Reading a nanobody interface through its substitutions

A phenylalanine lies on a strand of our target, among hydrophobic side chains, with a helix and an arginine-bearing loop nearby. The target is the phosphatase-like domain of a beta-lactamase hydrolase-like protein from a Nitrospinota bacterium. Every structure and binding outcome here comes from computation, not experiment.

Target sequence: MEYFELAENLVFGRQPGRKDMQTLADQGIRTLVNVRMADEEEPELPPDAEREAAHELGMNFVHIPVNAANISDELSGEIHQKLSEARKDGPVYVH

Starting nanobody: DVQLVESGGGLVQPGGSLRLSCAASESISSNDPNAWYRQGPGEQRELVAVITGNGFTLYADSVKGRFTISRDNAKNMVYLLMSNLRPEDTAVYYCNRGPPDPWGQGTQVTVSS

Structure prediction before any mutation:
Amino acid sequence: MEYFELAENLVFGRQPGRKDMQTLADQGIRTLVNVRMADEEEPELPPDAEREAAHELGMNFVHIPVNAANISDELSGEIHQKLSEARKDGPVYVH
Amino acid sequence: DVQLVESGGGLVQPGGSLRLSCAASESISSNDPNAWYRQGPGEQRELVAVITGNGFTLYADSVKGRFTISRDNAKNMVYLLMSNLRPEDTAVYYCNRGPPDPWGQGTQVTVSS
Repeated sequence: MEYFELAENLVFGRQPGRKDMQTLADQGIRTLVNVRMADEEEPELPPDAEREAAHELGMNFVHIPVNAANISDELSGEIHQKLSEARKDGPVYVH
Repeated sequence: DVQLVESGGGLVQPGGSLRLSCAASESISSNDPNAWYRQGPGEQRELVAVITGNGFTLYADSVKGRFTISRDNAKNMVYLLMSNLRPEDTAVYYCNRGPPDPWGQGTQVTVSS
């Protein structure tokens, strides 16, 4: 799975599909962070399915949906704090 | 697969500013994330900034506080506003939605004292 480093233990890449989840786990990803809306049409994996796949593969999963209506300094700060906490456990993949 | 076209690069003095533009030839989903990357001489391409389809932004530590990514969905444009530029920011800058989209030719930014 191709991804790009933003900072230590923080990477960004495309939305993973089911096969991609295994690849991310093999690459050493410890936490998946999904900032997409739950009602997004035609996802690679719906958030509930992504959560189940992550747990089966021993990865943590965080879902913090963001859209134009709810983005704020407060939500952005919450996301950054969760990223900081998760990065202590190992590589975090954001999508 | 959509190739985006970068523009707005140039030669600038340290401390200066530039705004890069990223245009699609076709309409793209407002849900797609966009990112700016750069590749300096002899270096690998590195991610600089990300904007998600819904407006959340992330930045590499090396540019945080100096660069601002934004998008204008009505115009199908993504921008990178670069401020307080340093010689280390010299690179070819690319915008891309990520694999499997092809890379464009990029736009050269040269920061020279």

Numbering runs sequentially along each chain, without an antibody scheme. Substitutions are always in the binder, and each design is compared with the template, the best design so far.

Initially, binder framework residues Tyr37, Leu47 and Trp103 cover target Phe4, while Pro33 in CDR1 and Val50 in CDR2 meet target Phe12. Also in CDR2, Phe56 reaches the target's helix.

Q: Can we make proline 33 to lysine and proline 99 to glutamate without losing binding?

A: Yes, predicted binding holds steady. Lys33 still packs on target Phe12, though near the like charge of target Arg36. In CDR3, Glu99 gives up proline's contact with target Glu2. The template stays.

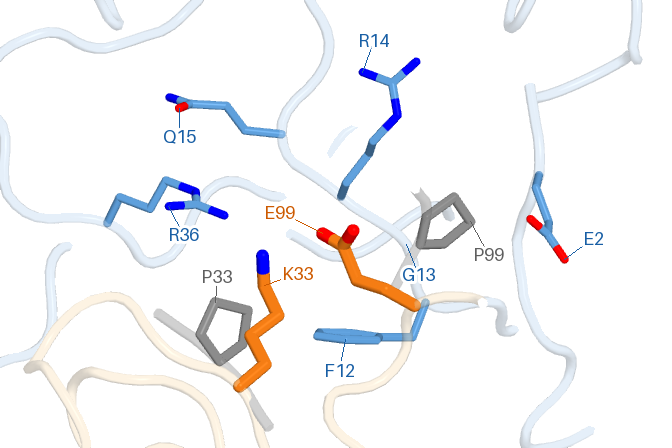
Proline 33 to lysine and proline 99 to glutamate near target Glu2, Phe12 and Arg36, with old side chains gray, new ones orange and target residues blue. The close-ups each come from a single predicted structure, whose polar contacts are dashed; the description keeps to bonds found in a majority of the models.

Q: Is binding worse or better with valine 50 to leucine and leucine 58 to glutamine?

A: Worse, by prediction. Leu50 adds target Phe4 to its Phe12 contact. In CDR2, Gln58 hydrogen-bonds to target His80 but leaves target Val94. A polar amide may suit this greasy patch poorly, though either substitution could be responsible.

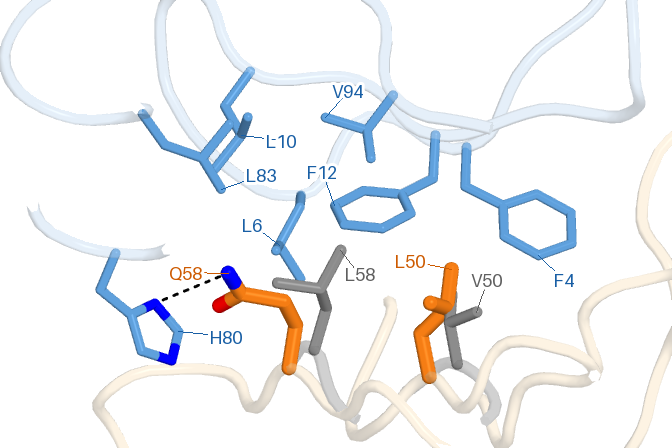
Valine 50 to leucine and leucine 58 to glutamine among target Phe4, Leu6, Phe12 and His80.

Q: Asparagine 54 to alanine with phenylalanine 56 to leucine: gain, loss or wash?

A: A predicted wash. In CDR2, Ala54 loses asparagine's hydrogen bond to the target's Val66 backbone. Leu56 covers less of the helix but packs on target Val35 and Ile79, so a smaller hydrophobe apparently suffices.

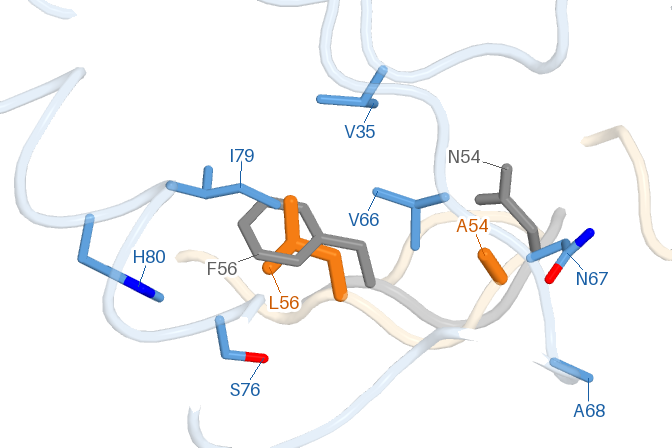
Asparagine 54 to alanine and phenylalanine 56 to leucine near target Val35, Val66 and Ile79.

Q: What should we expect from proline 33 to threonine and phenylalanine 56 to serine?

A: Probably much weaker binding, with no reliably modelled complex. Proline packed on target Phe12, and phenylalanine on target Val66, Ser76, Ile79 and His80. Serine is plausibly too small and polar to replace that ring, but it is not tested alone.

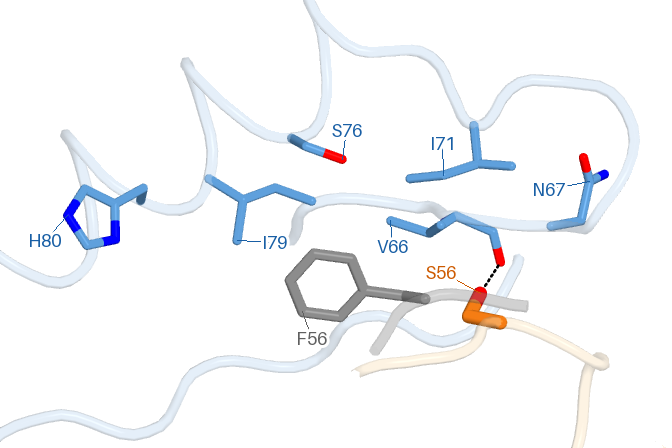
Phenylalanine 56 to serine beside target Val66, Ser76, Ile79 and His80.

Q: Would proline 33 to glutamate disrupt binding?

A: No, predicted binding looks undisturbed. Glu33 keeps the contact with target Phe12 and adds a salt bridge to target Arg36. That brings no clear benefit, perhaps because pairing charges costs them their water. We keep the starting template.

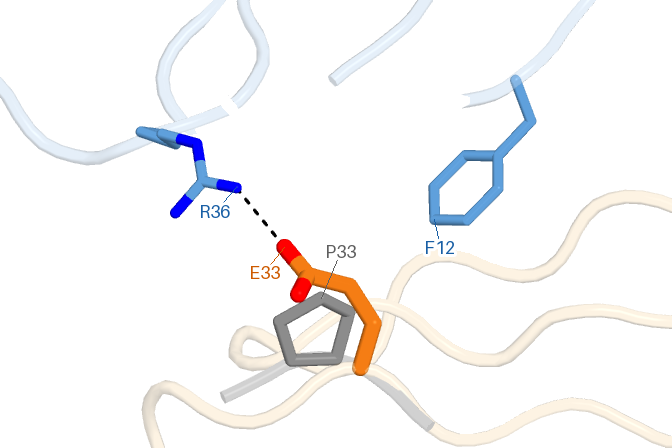
Proline 33 to glutamate with target Phe12 and Arg36.

Q: Can we safely make asparagine 54 to serine?

A: Yes, binding is expected to hold. Serine gives up packing on target Val66 and Asn67, and hydrogen-bonds to the backbone of target Val35 instead of Val66. One small polar residue seems able to replace another, and the template is unchanged.

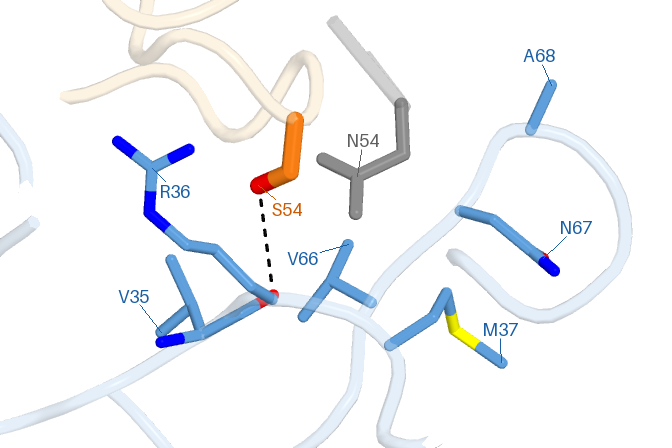
Asparagine 54 to serine near target Val35, Val66 and Asn67.

Q: Do asparagine 31 to glycine and glycine 98 to phenylalanine make binding worse or better?

A: Better, as modelled, and both enter the template. In CDR1, Asn31 only grazed target Glu40, and Gly31 has no stable partner. In CDR3, Phe98 packs on target Phe4, Phe12 and Gly13, where glycine offered nothing. Burying this aromatic surface is the likelier explanation, although the substitutions are not separated.

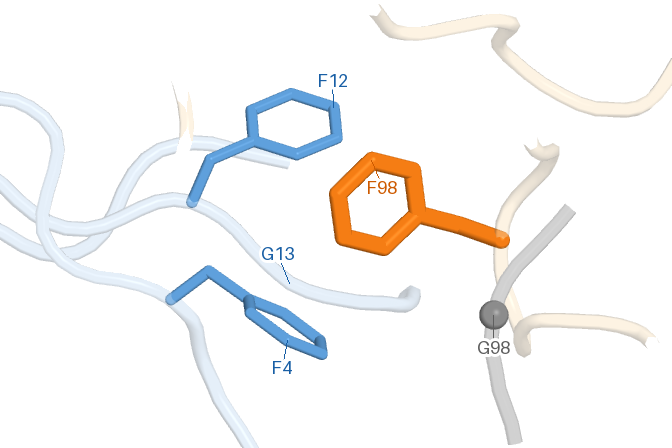
Glycine 98 to phenylalanine with target Phe4, Phe12 and Gly13.

Q: Gain, loss or wash for leucine 58 to phenylalanine with aspartate 101 to threonine?

A: A computed loss. Phe58 keeps target Leu6 and Phe12 and trades Val94 for the helix residues His80 and Leu83. Position 101 in CDR3 has no lasting contact either way. Binder Pro33 shifts off target Phe12, but the contacts do not identify the cause.

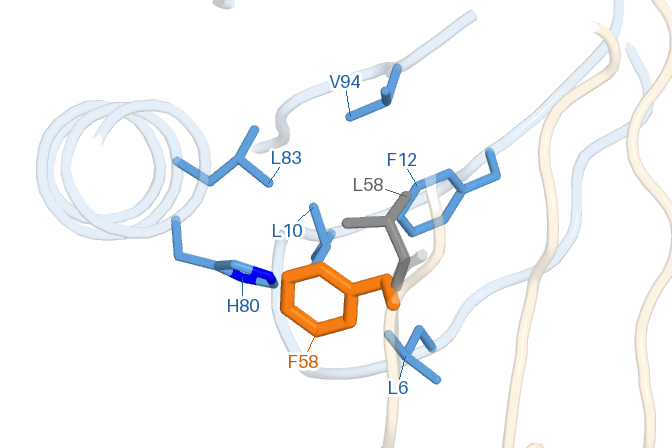
Leucine 58 to phenylalanine among target Leu6, Phe12, His80 and Leu83.

Q: What might proline 33 to asparagine with leucine 58 to phenylalanine do?

A: Probably strengthen binding, so the template takes both. Asn33 leaves target Phe12 and only brushes target Arg36 and His95. Phe58 leaves target Leu6 and Val94 and spans Phe12, Ile79, His80 and Leu83. The ring seems suited to bridging strand and helix, but its opposite outcomes in two designs show that the accompanying substitution matters.

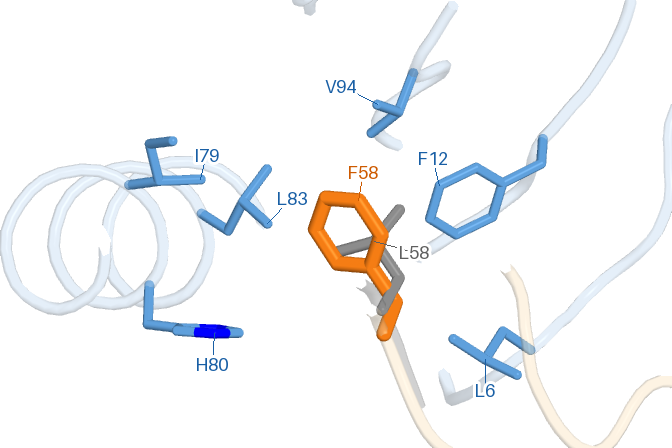
Leucine 58 to phenylalanine with target Phe12, Ile79, His80 and Leu83.

Q: Does tyrosine 59 to arginine disrupt binding?

A: Yes, severely, in the prediction. Either side chain at this CDR2 position scarcely reaches target Leu6, so direct contacts explain little. Binder Leu47 loses target Glu5, and Pro100 loses target Glu2 and Phe4. The tyrosine may support the binder's own shape.

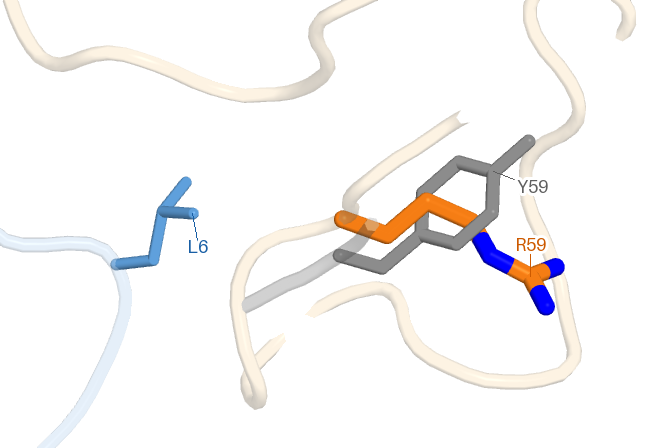
Tyrosine 59 to arginine beside target Leu6.

Q: Can we make glycine 31 to asparagine and threonine 52 to tyrosine without cost?

A: No, binding likely drops sharply. Asn31 lacks the backbone hydrogen bond that Gly31 makes to target Arg36 in this template. In CDR2, Thr52 just skimmed target Val35, whereas Tyr52 packs on target Phe12, Val35 and His95. Crowding by the ring or loss of glycine's flexibility could be responsible.

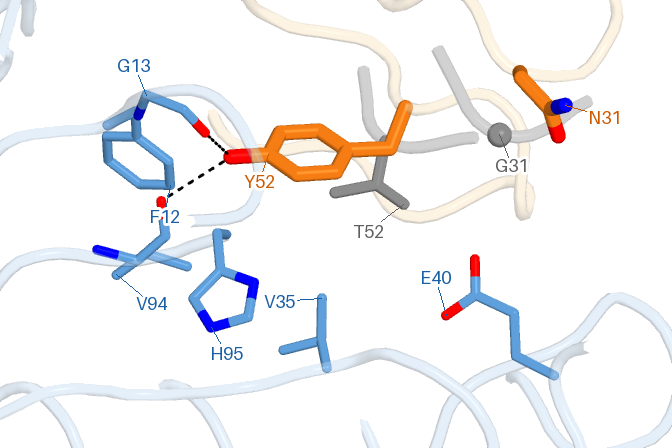
Glycine 31 to asparagine and threonine 52 to tyrosine near target Phe12, Val35, Glu40 and His95.

Q: Worse or better with asparagine 54 to valine and phenylalanine 58 to tryptophan?

A: Far worse, by prediction, and no trustworthy binding geometry emerges. Valine's side chain cannot make asparagine's hydrogen bond to target Val66, and tryptophan may overfill the space between target Phe12 and the helix. We cannot apportion the loss.

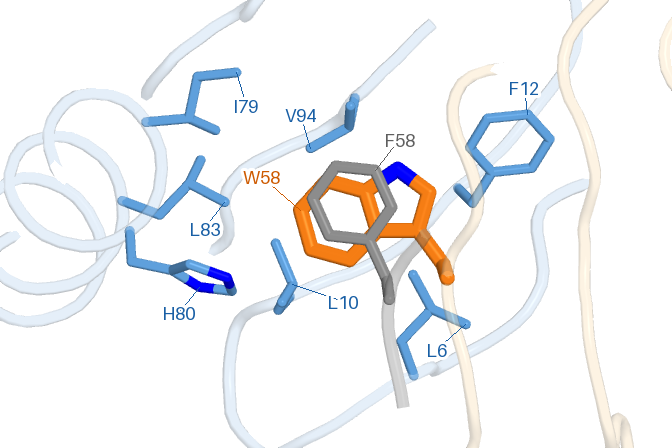
Phenylalanine 58 to tryptophan among target Phe12, Ile79, His80 and Leu83.

Q: Is asparagine 54 to tryptophan a gain, a loss or a wash?

A: A large predicted loss. Trp54 packs on target Val66, Asn67 and Ala68 but forfeits the backbone hydrogen bond. Since alanine and serine were tolerated on the starting template, bulk against this loop seems a likelier cause than the missing bond.

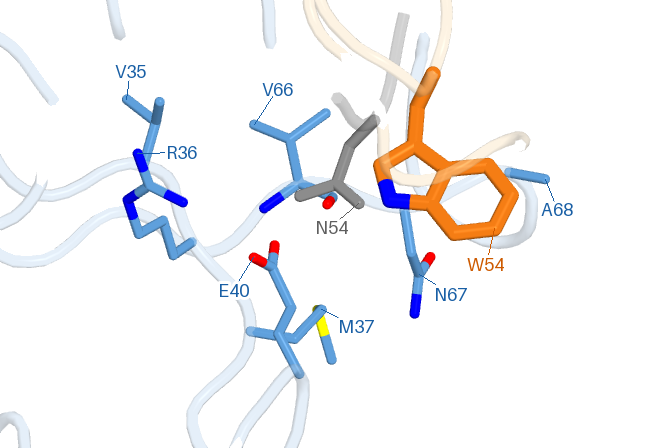
Asparagine 54 to tryptophan beside target Val66, Asn67 and Ala68.

Q: What do we expect of aspartate 32 to tyrosine and glycine 55 to aspartate?

A: Probably stronger binding, and this becomes the template. Position 32 in CDR1 has no persistent target contact before or after. In CDR2, Gly55 lightly touched target Ile71, while Asp55 packs on target Ala68. Binder Thr52 also gains packing on target Val35. This design alone cannot tell us which substitution helps.

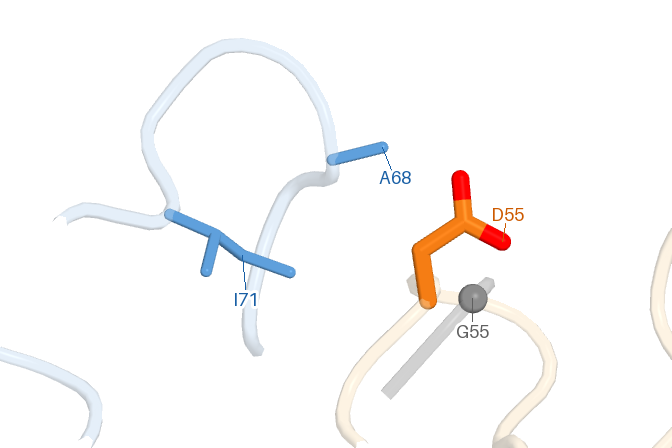
Glycine 55 to aspartate near target Ala68 and Ile71.

Q: Would aspartate 55 to glycine disrupt binding?

A: No, it enhances predicted binding, and we carry it forward. Gly55 hardly touches target Ala68, but binder Asn54 gains a backbone-to-backbone hydrogen bond with that residue, and Phe56 gains packing on target Val66. Glycine may let the turn settle closer. The reversion also isolates Tyr32 as the source of the previous gain, though no direct contact explains it.

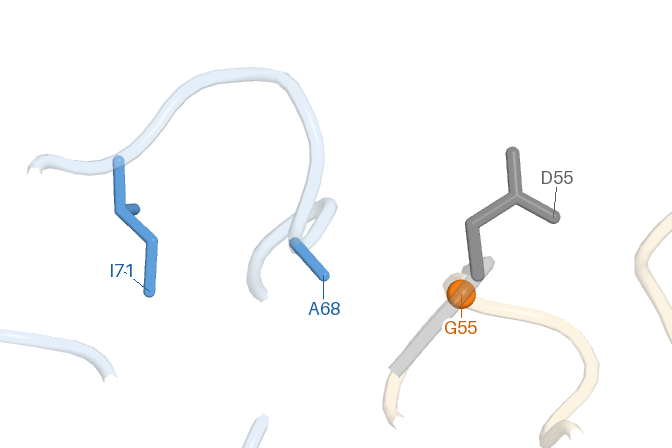
Aspartate 55 to glycine near target Ala68 and Ile71.

Q: Can we make asparagine 33 to arginine and keep binding?

A: No, a steep drop is predicted. Asn33 lightly met target Val35 and His95, whereas Arg33 sits near the positive target Arg36. Binder Thr52 loses its packing on target Val35, and Asn54 its hydrogen bond there. Repulsion may contribute, but lysine was tolerated earlier, so arginine's shape or the changed template probably matters too.

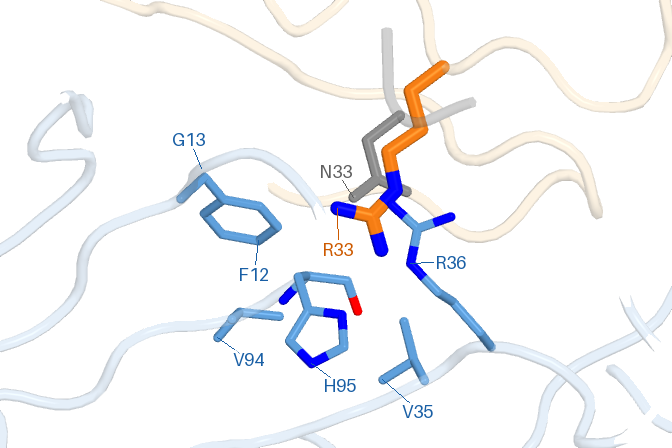
Asparagine 33 to arginine near target Val35, Arg36 and His95.

Q: Is binding worse or better with threonine 52 to valine and threonine 57 to tyrosine?

A: Much worse, as computed. Val52 packs on target Phe12 instead of Val35, and binder Asn54 loses its hold on Val35 too. Position 57 in CDR2 only grazes target His80 either way. Threonine's hydroxyl at 52 may help organize the loop, but neither substitution is tested alone.

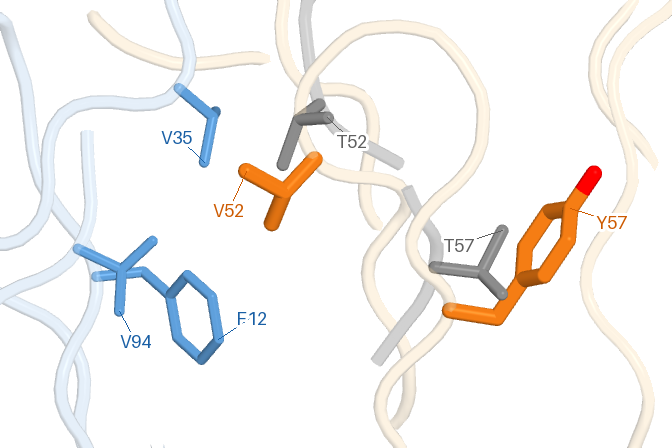
Threonine 52 to valine and threonine 57 to tyrosine, with target Phe12, Val35 and Val94.

The best design is therefore the one that restores Gly55. It carries Gly31, Tyr32, Asn33, Phe58 and Phe98, has a confidently modelled interface, and is predicted to bind far better than the start.

Final nanobody: DVQLVESGGGLVQPGGSLRLSCAASESISSGYNNAWYRQGPGEQRELVAVITGNGFTFYADSVKGRFTISRDNAKNMVYLLMSNLRPEDTAVYYCNRFPPDPWGQGTQVTVSS

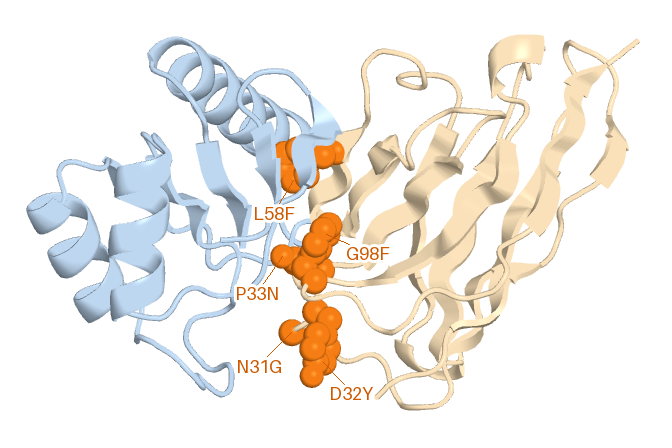
The whole final complex, with the target pale blue, the binder pale orange and side chains that differ from the start as orange spheres.

What does this target want? The predictions favor hydrophobic cover for its Phe4 and Phe12, supplied by binder Tyr37, Leu47, Val50, Phe98 and Pro100. They favor phenylalanine at binder 58, alongside Asn33, to reach target His80 and Leu83, and a sizable hydrophobe at 56 against target Val66 and Ile79. Along the target's loops they favor a compact CDR2: Thr52 on target Val35, a small residue at 54, where asparagine bonds to target backbone, and glycine at 55. Binder Tyr32 and Tyr59 are favored despite little or no contact.

The predictions disfavor arginine at binder 33 or 59 and tryptophan at 54. With less certainty, because these come in pairs, they also disfavor serine at 56, glutamine or tryptophan at 58, and replacing Thr52. An added salt bridge or extra packing does not by itself ensure better predicted binding.